# A helical minibinder against the loops of PaaZ

The binder covered a surface of the bifunctional protein PaaZ from Opitutae made largely of loops. One part offered a hydrophobic patch of leucine and phenylalanine, and the other was rich in arginine and lysine.

Target sequence: MLHFEDLKVGEKFNTAEHTVTAEEIIAFGRQYDPQPFHTDAEAAKGTLFGQLVASGWHTAAVSMGLMVRGEMGLDGGVIGQGIEGLRWPRPVKPGDRLRVVMEVAGLEPHPVRAAFGQLRLSCRTLNQDGKAVQEMTANLLVARRPA

Starting binder, 94 residues: MKEFLEKIKKLSDELIEKVEKGEEPKEAFYYAQDYFYGNYYPLLQVDKGERKRSLRKIIKWFDKLVKVAKKKGVTPAEDIDGIHELLVDYVKNH

Predicted structure:
Amino acid sequence: MLHFEDLKVGEKFNTAEHTVTAEEIIAFGRQYDPQPFHTDAEAAKGTLFGQLVASGWHTAAVSMGLMVRGEMGLDGGVIGQGIEGLRWPRPVKPGDRLRVVMEVAGLEPHPVRAAFGQLRLSCRTLNQDGKAVQEMTANLLVARRPA
Amino acid sequence: MKEFLEKIKKLSDELIEKVEKGEEPKEAFYYAQDYFYGNYYPLLQVDKGERKRSLRKIIKWFDKLVKVAKKKGVTPAEDIDGIHELLVDYVKNH
């Protein structure tokens, strides 16, 4: 289980890859972001994207899943406080392979909740060419070790 | 169309100026991307020839911006580089 004391600023962590398929793009788009370029490959040809692309929110969901299952140990549970600076520099296309690189950007004791520390985690989701498709900083509460 | 292209050029030139002065133009890069994606519809309203000519102008302006950022040692804004790549791919495939 990850504890606040196990982390240091500048430490980096990686995830496995996830291949994004056309079917999952359409399914997510239909339910959560039903714009033509997320749901209809033919309609997408008439857009500047020229093809089906994933919703930015879909990229965020994939990224979170990769992070939880990644080498940092987040699957033991951390409390999300918020996200800073969420950006989508590039679209995600069918067949893209995504991975997340995480870096500890900040660590502070929690000013009120003594059982927790505050983690600022810089996250970059990269495609198979090593180029960013999402960038954000996650603000997380991480349990401290019991006394 | 004319307003869109003029605005994109203005934003690109302003970003080049900021980078050359050593400023940290992160928010200006974000604004330029947001403006592009919120206003690009005129590109889809014109014939194929005019579209390609207009796209090539934008590609040239953004190419210069990315090069200036690299020359000054400033990490290129991923947001503008992402648009540049999108437009290059579009012109190659259409």
């Amino acid at each position: 289980m990850l504890h606040f004391e196990d982390l240091k600023v500048g430490e980096k962590f990686n995830t496995a890859e996830h291949t994004v398929t056309a079917e999952e793009i359409i399914a997510f788009g239909r339910q959560y972001d039903p714009q033509p370029f997320h749901t209809d490959a033919e309609a997408a040809k008439g857009t500047l994207f020229g093809q089906l692309v994933a919703s930015g929110w879909h990229t965020a969901a994939v990224s979170m899943g990769l992070m939880v299952r990644g080498e940092m140990g987040l699957d033991g549970g951390v409390i999300g406080q918020g996200i800073e600076g969420l950006r989508w520099p590039r679209p995600v296309k069918p067949g893209d392979r995504l991975r997340v690189v995480m870096e500890v950007a900040g660590l502070e004791p929690h000013p009120v909740r003594a059982a927790f520390g505050q983690l600022r985690l810089s996250c970059r989701t990269l495609n198979q060419d090593g180029k960013a498709v999402q960038e954000m900083t996650a603000n997380l509460l991480v349990a401290r070790r019991p006394a | 169309m004319k307003e869109f292209l003029e605005k994109i050029k203005k934003l690109s030139d302003e970003l080049i100026e900021k980078v050359e002065k050593g400023e940290e133009p992160k928010e200006a890069f974000y604004y330029a991307q947001d403006y592009f994606y919120g206003n690009y519809y005129p590109l889809l309203q014109v014939d194929k020839g005019e579209r390609k000519r207009s796209l090539r102008k934008i590609i040239k302006w953004f190419d210069k911006l990315v090069k200036v950022a690299k020359k000054k040692g400033v990490t290129p804004a991923e947001d503008i580089d992402g648009i540049h790549e999108l437009l290059v791919d579009y012109v190659k495939n259409h």

All structures and outcomes here were computed, with no affinity measured. The binder used helices 2 and 4, setting F36, Y40, L86, L87 and Y90 around target L48, while mostly polar and acidic side chains met target R87, R90, R124 and K131. Each round mutated the best design so far, the template, and was judged against it.

## Around target L48

Round 1 made L87M, replacing a binder leucine that rested against target L48. The variant behaved in the prediction as a severely compromised binder. It could not be placed reliably on the target, so there were no new contacts to read; perhaps this position needed the branched shape of leucine.

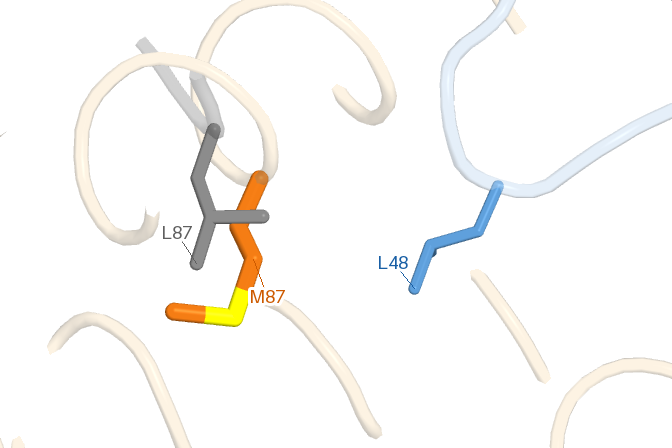
Binder mutation L87M beside target L48, with the old side chain gray, the new one orange and the target blue. In every panel, a dashed line is a polar contact in that particular model; the text counts only contacts that most of the models share.

Round 2 made the same exchange, L44M, at a leucine that only grazed target L48. With it we saw tighter predicted binding, and this became the template. The methionine lay against both target T47 and L48, so its longer reach probably closed a gap that leucine had left.

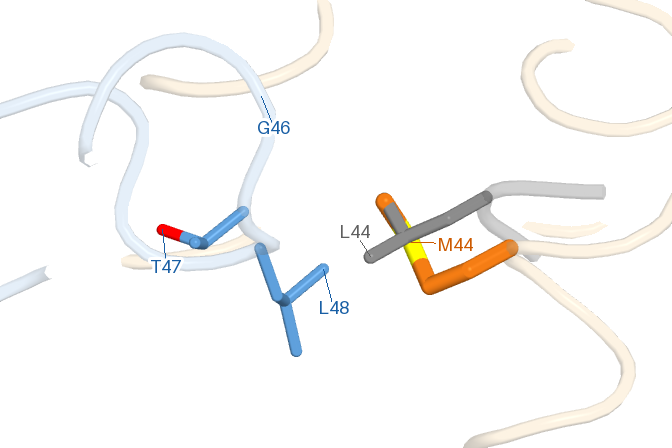
Binder mutation L44M with target G46, T47 and L48.

## The arginine-rich surface and its surroundings

Round 3 combined Y37M and T75R, at two binder positions with no lasting target contact. The computed outcome for engagement was an improvement, and both mutations were carried forward. Binder M37 brushed target F49, while binder R75 sat near target R124, a pairing of like charges. These contacts did not explain the gain, and neither mutation could be credited alone.

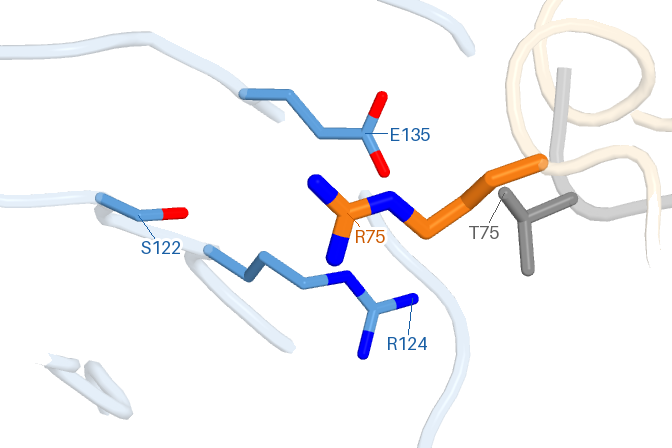
Binder mutation T75R with target S122, R124 and E135.

In round 4, D79P replaced an aspartate that formed a salt bridge with target R87 but also lay near the negative target E135. On this prediction, binding was essentially no different, and the template stayed. Proline made only glancing contact with target P89, and binder R75 settled against target R124. Relief of the repulsion may have offset the lost salt bridge.

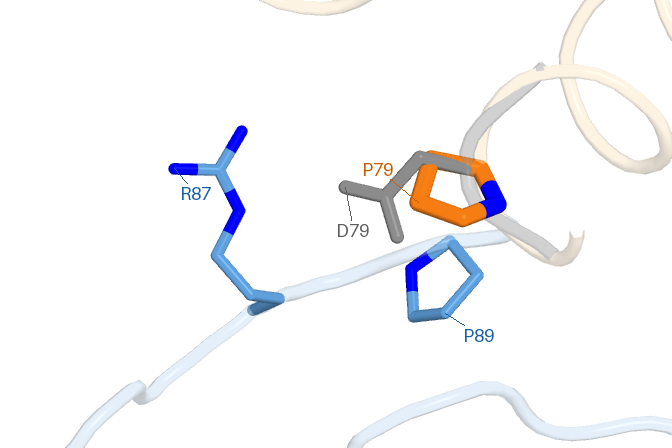
Binder mutation D79P with target R87 and P89.

Round 5 paired Q33F with L86F. Binder Q33 had hydrogen-bonded to target R87 and the backbone of target W88, while binder L86 lay against target L48 and F49. The variant was modelled as a much poorer binder and was dropped. F86 kept the leucine's partners, but F33 only skimmed target R87, W88 and P89, and binder Y30 lost a backbone hydrogen bond to target R87. A phenyl ring cannot replace an amide's hydrogen bonds, which was a plausible cause, although extra bulk at position 86 could also have hurt.

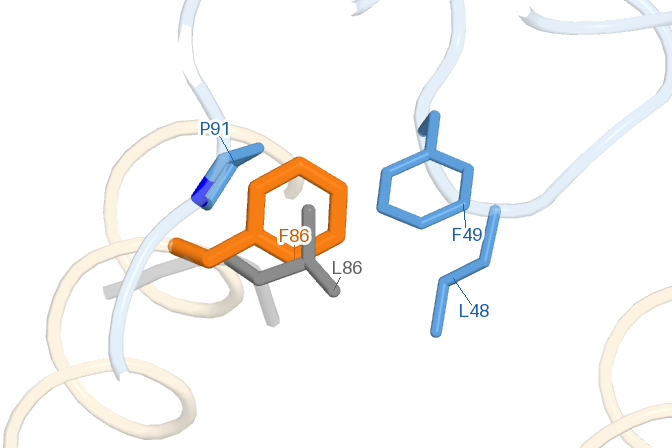
Binder mutation L86F with target L48, F49 and P91.

Round 6 brought D79M and E85Y together, removing the aspartate's salt bridge to target R87 and the glutamate's to target R90 and K131. We saw predicted binding hold steady, and neither was kept. M79 leaned on target R87 and P89, whereas Y85 found no stable partner. The E85 bridges therefore looked dispensable, unless a gain from methionine masked their loss.

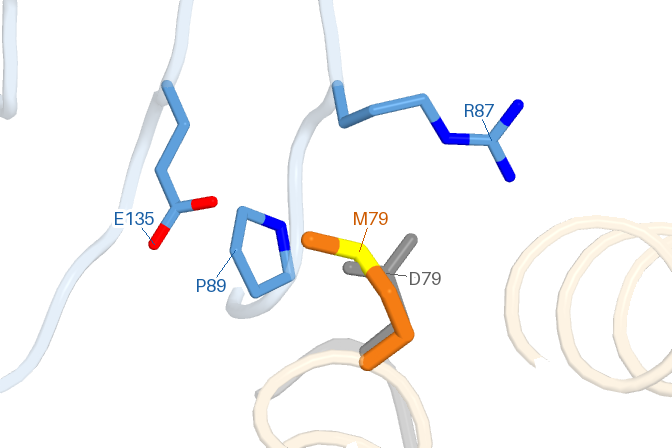
Binder mutation D79M with target R87, P89 and E135.

Round 7 made V91I at a helix 4 valine with no regular contact on the target. The predicted outcome was no real change, so valine stayed. Isoleucine did not engage the target either, and its extra carbon presumably had nothing to cover.

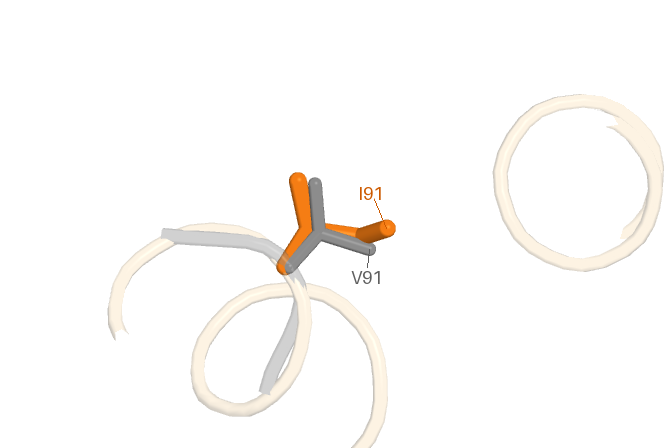
Binder mutation V91I, with no target residue near enough to draw.

Round 8 introduced D79Y, again replacing the aspartate near target R87 and E135. On this prediction the mutation made binding stronger, and it entered the template. Tyrosine spread across target R87, W88, P89 and E135 and hydrogen-bonded to E135, although binder M44 slipped off target T47. Proline and methionine had also removed the charge without an evident gain, so the benefit likely came from the broad ring and its hydroxyl.

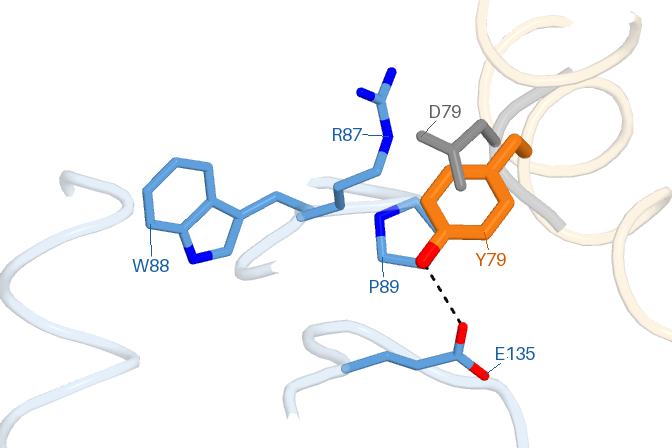
Binder mutation D79Y with target R87, W88, P89 and E135.

## Along target K45 to G50

Round 9 made Y40A, removing a binder ring that lay against target L48. The variant behaved in the model much like the template, which was retained. Alanine scarcely reached L48, and binder L86 lost its contact there too, but binder M37 and M44 closed onto target F49 and T47, respectively. That rearrangement may have made up for the ring.

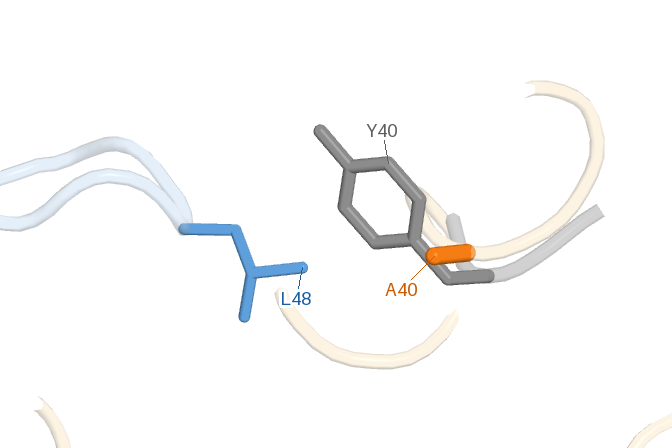
Binder mutation Y40A with target L48.

Round 10 combined the reversion M37Y with P76E. The methionine had lightly touched target F49, and the proline had no consistent partner. Predicted binding stayed level, and the pair was not adopted. Y37 sat more fully against target F49, E76 remained unengaged, and binder R75 gained a salt bridge to target E135. This hinted that M37 had not driven the gain in round 3, though P76E clouded the comparison.

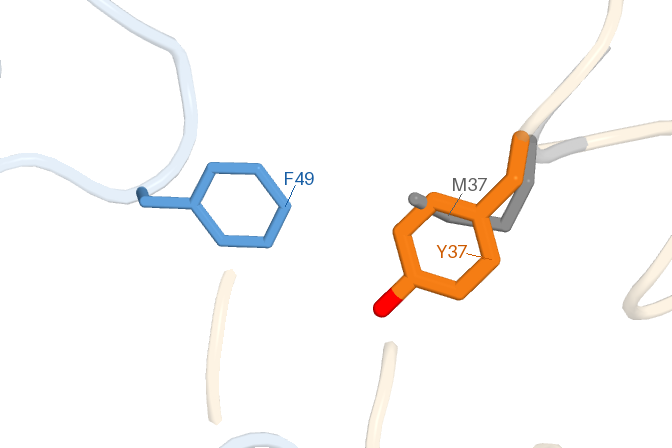
Binder mutation M37Y with target F49.

In round 11, H94Y changed the binder's terminal residue, which had hydrogen-bonded to the backbone of target K45. The computed effect on engagement was negligible, and histidine stayed. Tyrosine rested on target G50 instead, apparently trading one peripheral contact for another of similar worth.

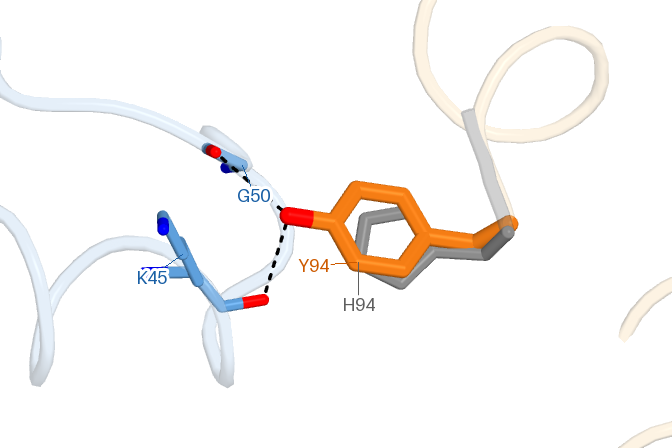
Binder mutation H94Y with target K45 and G50.

Round 12 made F36V, at another binder ring in contact with target L48. By this prediction it left binding about the same, and the template stood. Valine hardly met L48, but binder M37 moved against target L48 and F49, while binder M44 shifted from target L48 to T47. As with Y40A, the flexible methionines seemed to accommodate a smaller neighbour.

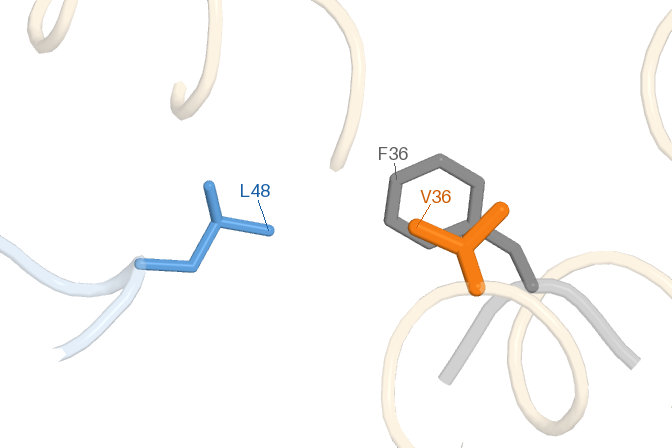
Binder mutation F36V with target L48.

## From target R87 and R90 across to F49

Round 13 introduced E78Y at a glutamate that formed salt bridges with target R90 and R124. The variant behaved as a weaker binder in the prediction and was set aside. Tyrosine made only faint contacts with target P89, R90, R124, A132 and E135. A site between arginines probably needed negative charge more than an aromatic surface.

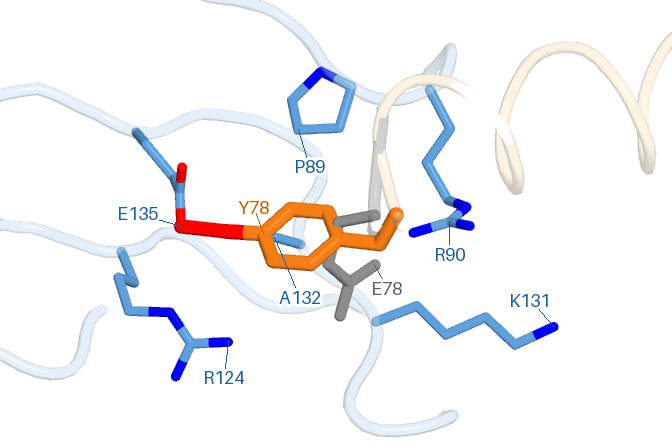
Binder mutation E78Y with target P89, R90, R124, K131, A132 and E135.

Round 14 paired Y30W with Q33V. Binder Y30 had lain against target R87, and binder Q33 had hydrogen-bonded to target R87 and the W88 backbone. We saw far looser predicted binding, and the template was kept. Tryptophan preserved the R87 contact, but valine lost touch with the target, and binder Y79 came away from target W88. Loss of Q33 was the feature shared with round 5, making it the likeliest cause, though it was never tested alone.

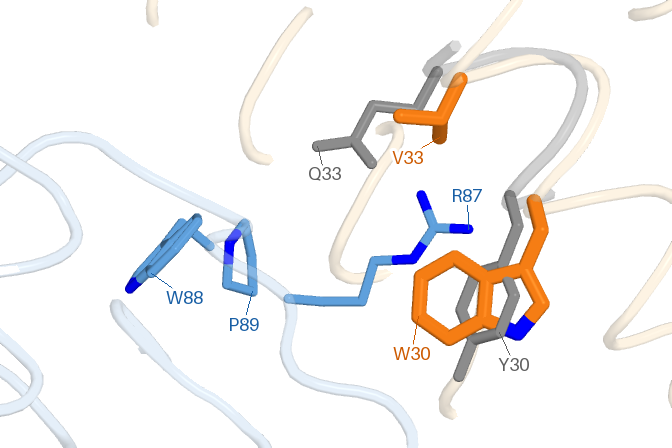
Binder mutations Q33V and Y30W with target R87, W88 and P89.

Round 15 made L86M at the binder leucine spanning target L48 and F49. The modelled outcome was no appreciable change, and leucine stayed. Methionine covered the same residues, suggesting that either aliphatic chain could serve here.

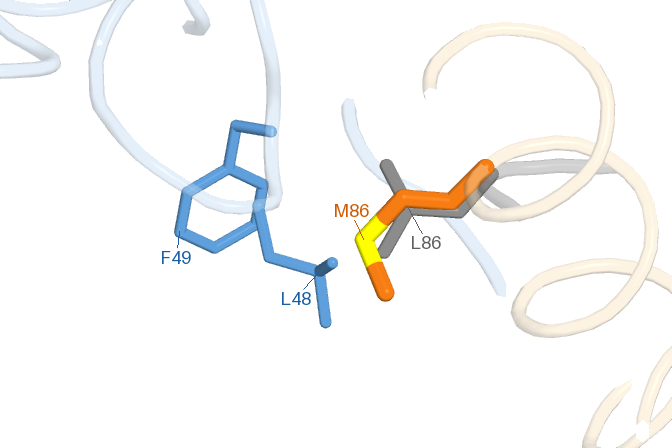
Binder mutation L86M with target L48 and F49.

## The whole interface

The best design was the template from round 8, carrying Y37M, L44M, T75R and D79Y. Its predicted binding was far better than that of the start, and its interface was modelled with confidence.

Final binder: MKEFLEKIKKLSDELIEKVEKGEEPKEAFYYAQDYFMGNYYPLMQVDKGERKRSLRKIIKWFDKLVKVAKKKGVRPAEYIDGIHELLVDYVKNH

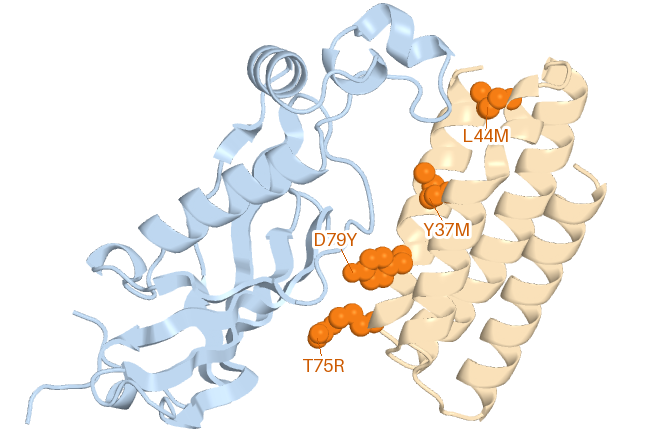
The final complex, with the target pale blue, the binder pale orange and the side chains that differ from the start as orange spheres.

At the target's hydrophobic patch, the predictions favored leucine over methionine at binder position 87, but methionine over leucine at 44. Position 86 accepted either, and the rings at 36 and 40 could each be trimmed separately. The changes at 91 and 94 offered nothing, while M37 and R75 were favored as a pair for reasons the contacts left unclear.

On the basic surface, the predictions favored a binder glutamate at 78 between target R90 and R124, and a tyrosine at 79 covering target R87 to P89 and hydrogen-bonding to E135. They probably also favored glutamine at binder position 33, bonded to target R87 and the W88 backbone. The changes to avoid, on these models, were methionine at 87, tyrosine in place of the acid at 78 and, judging only from paired mutations, a hydrophobic side chain at 33.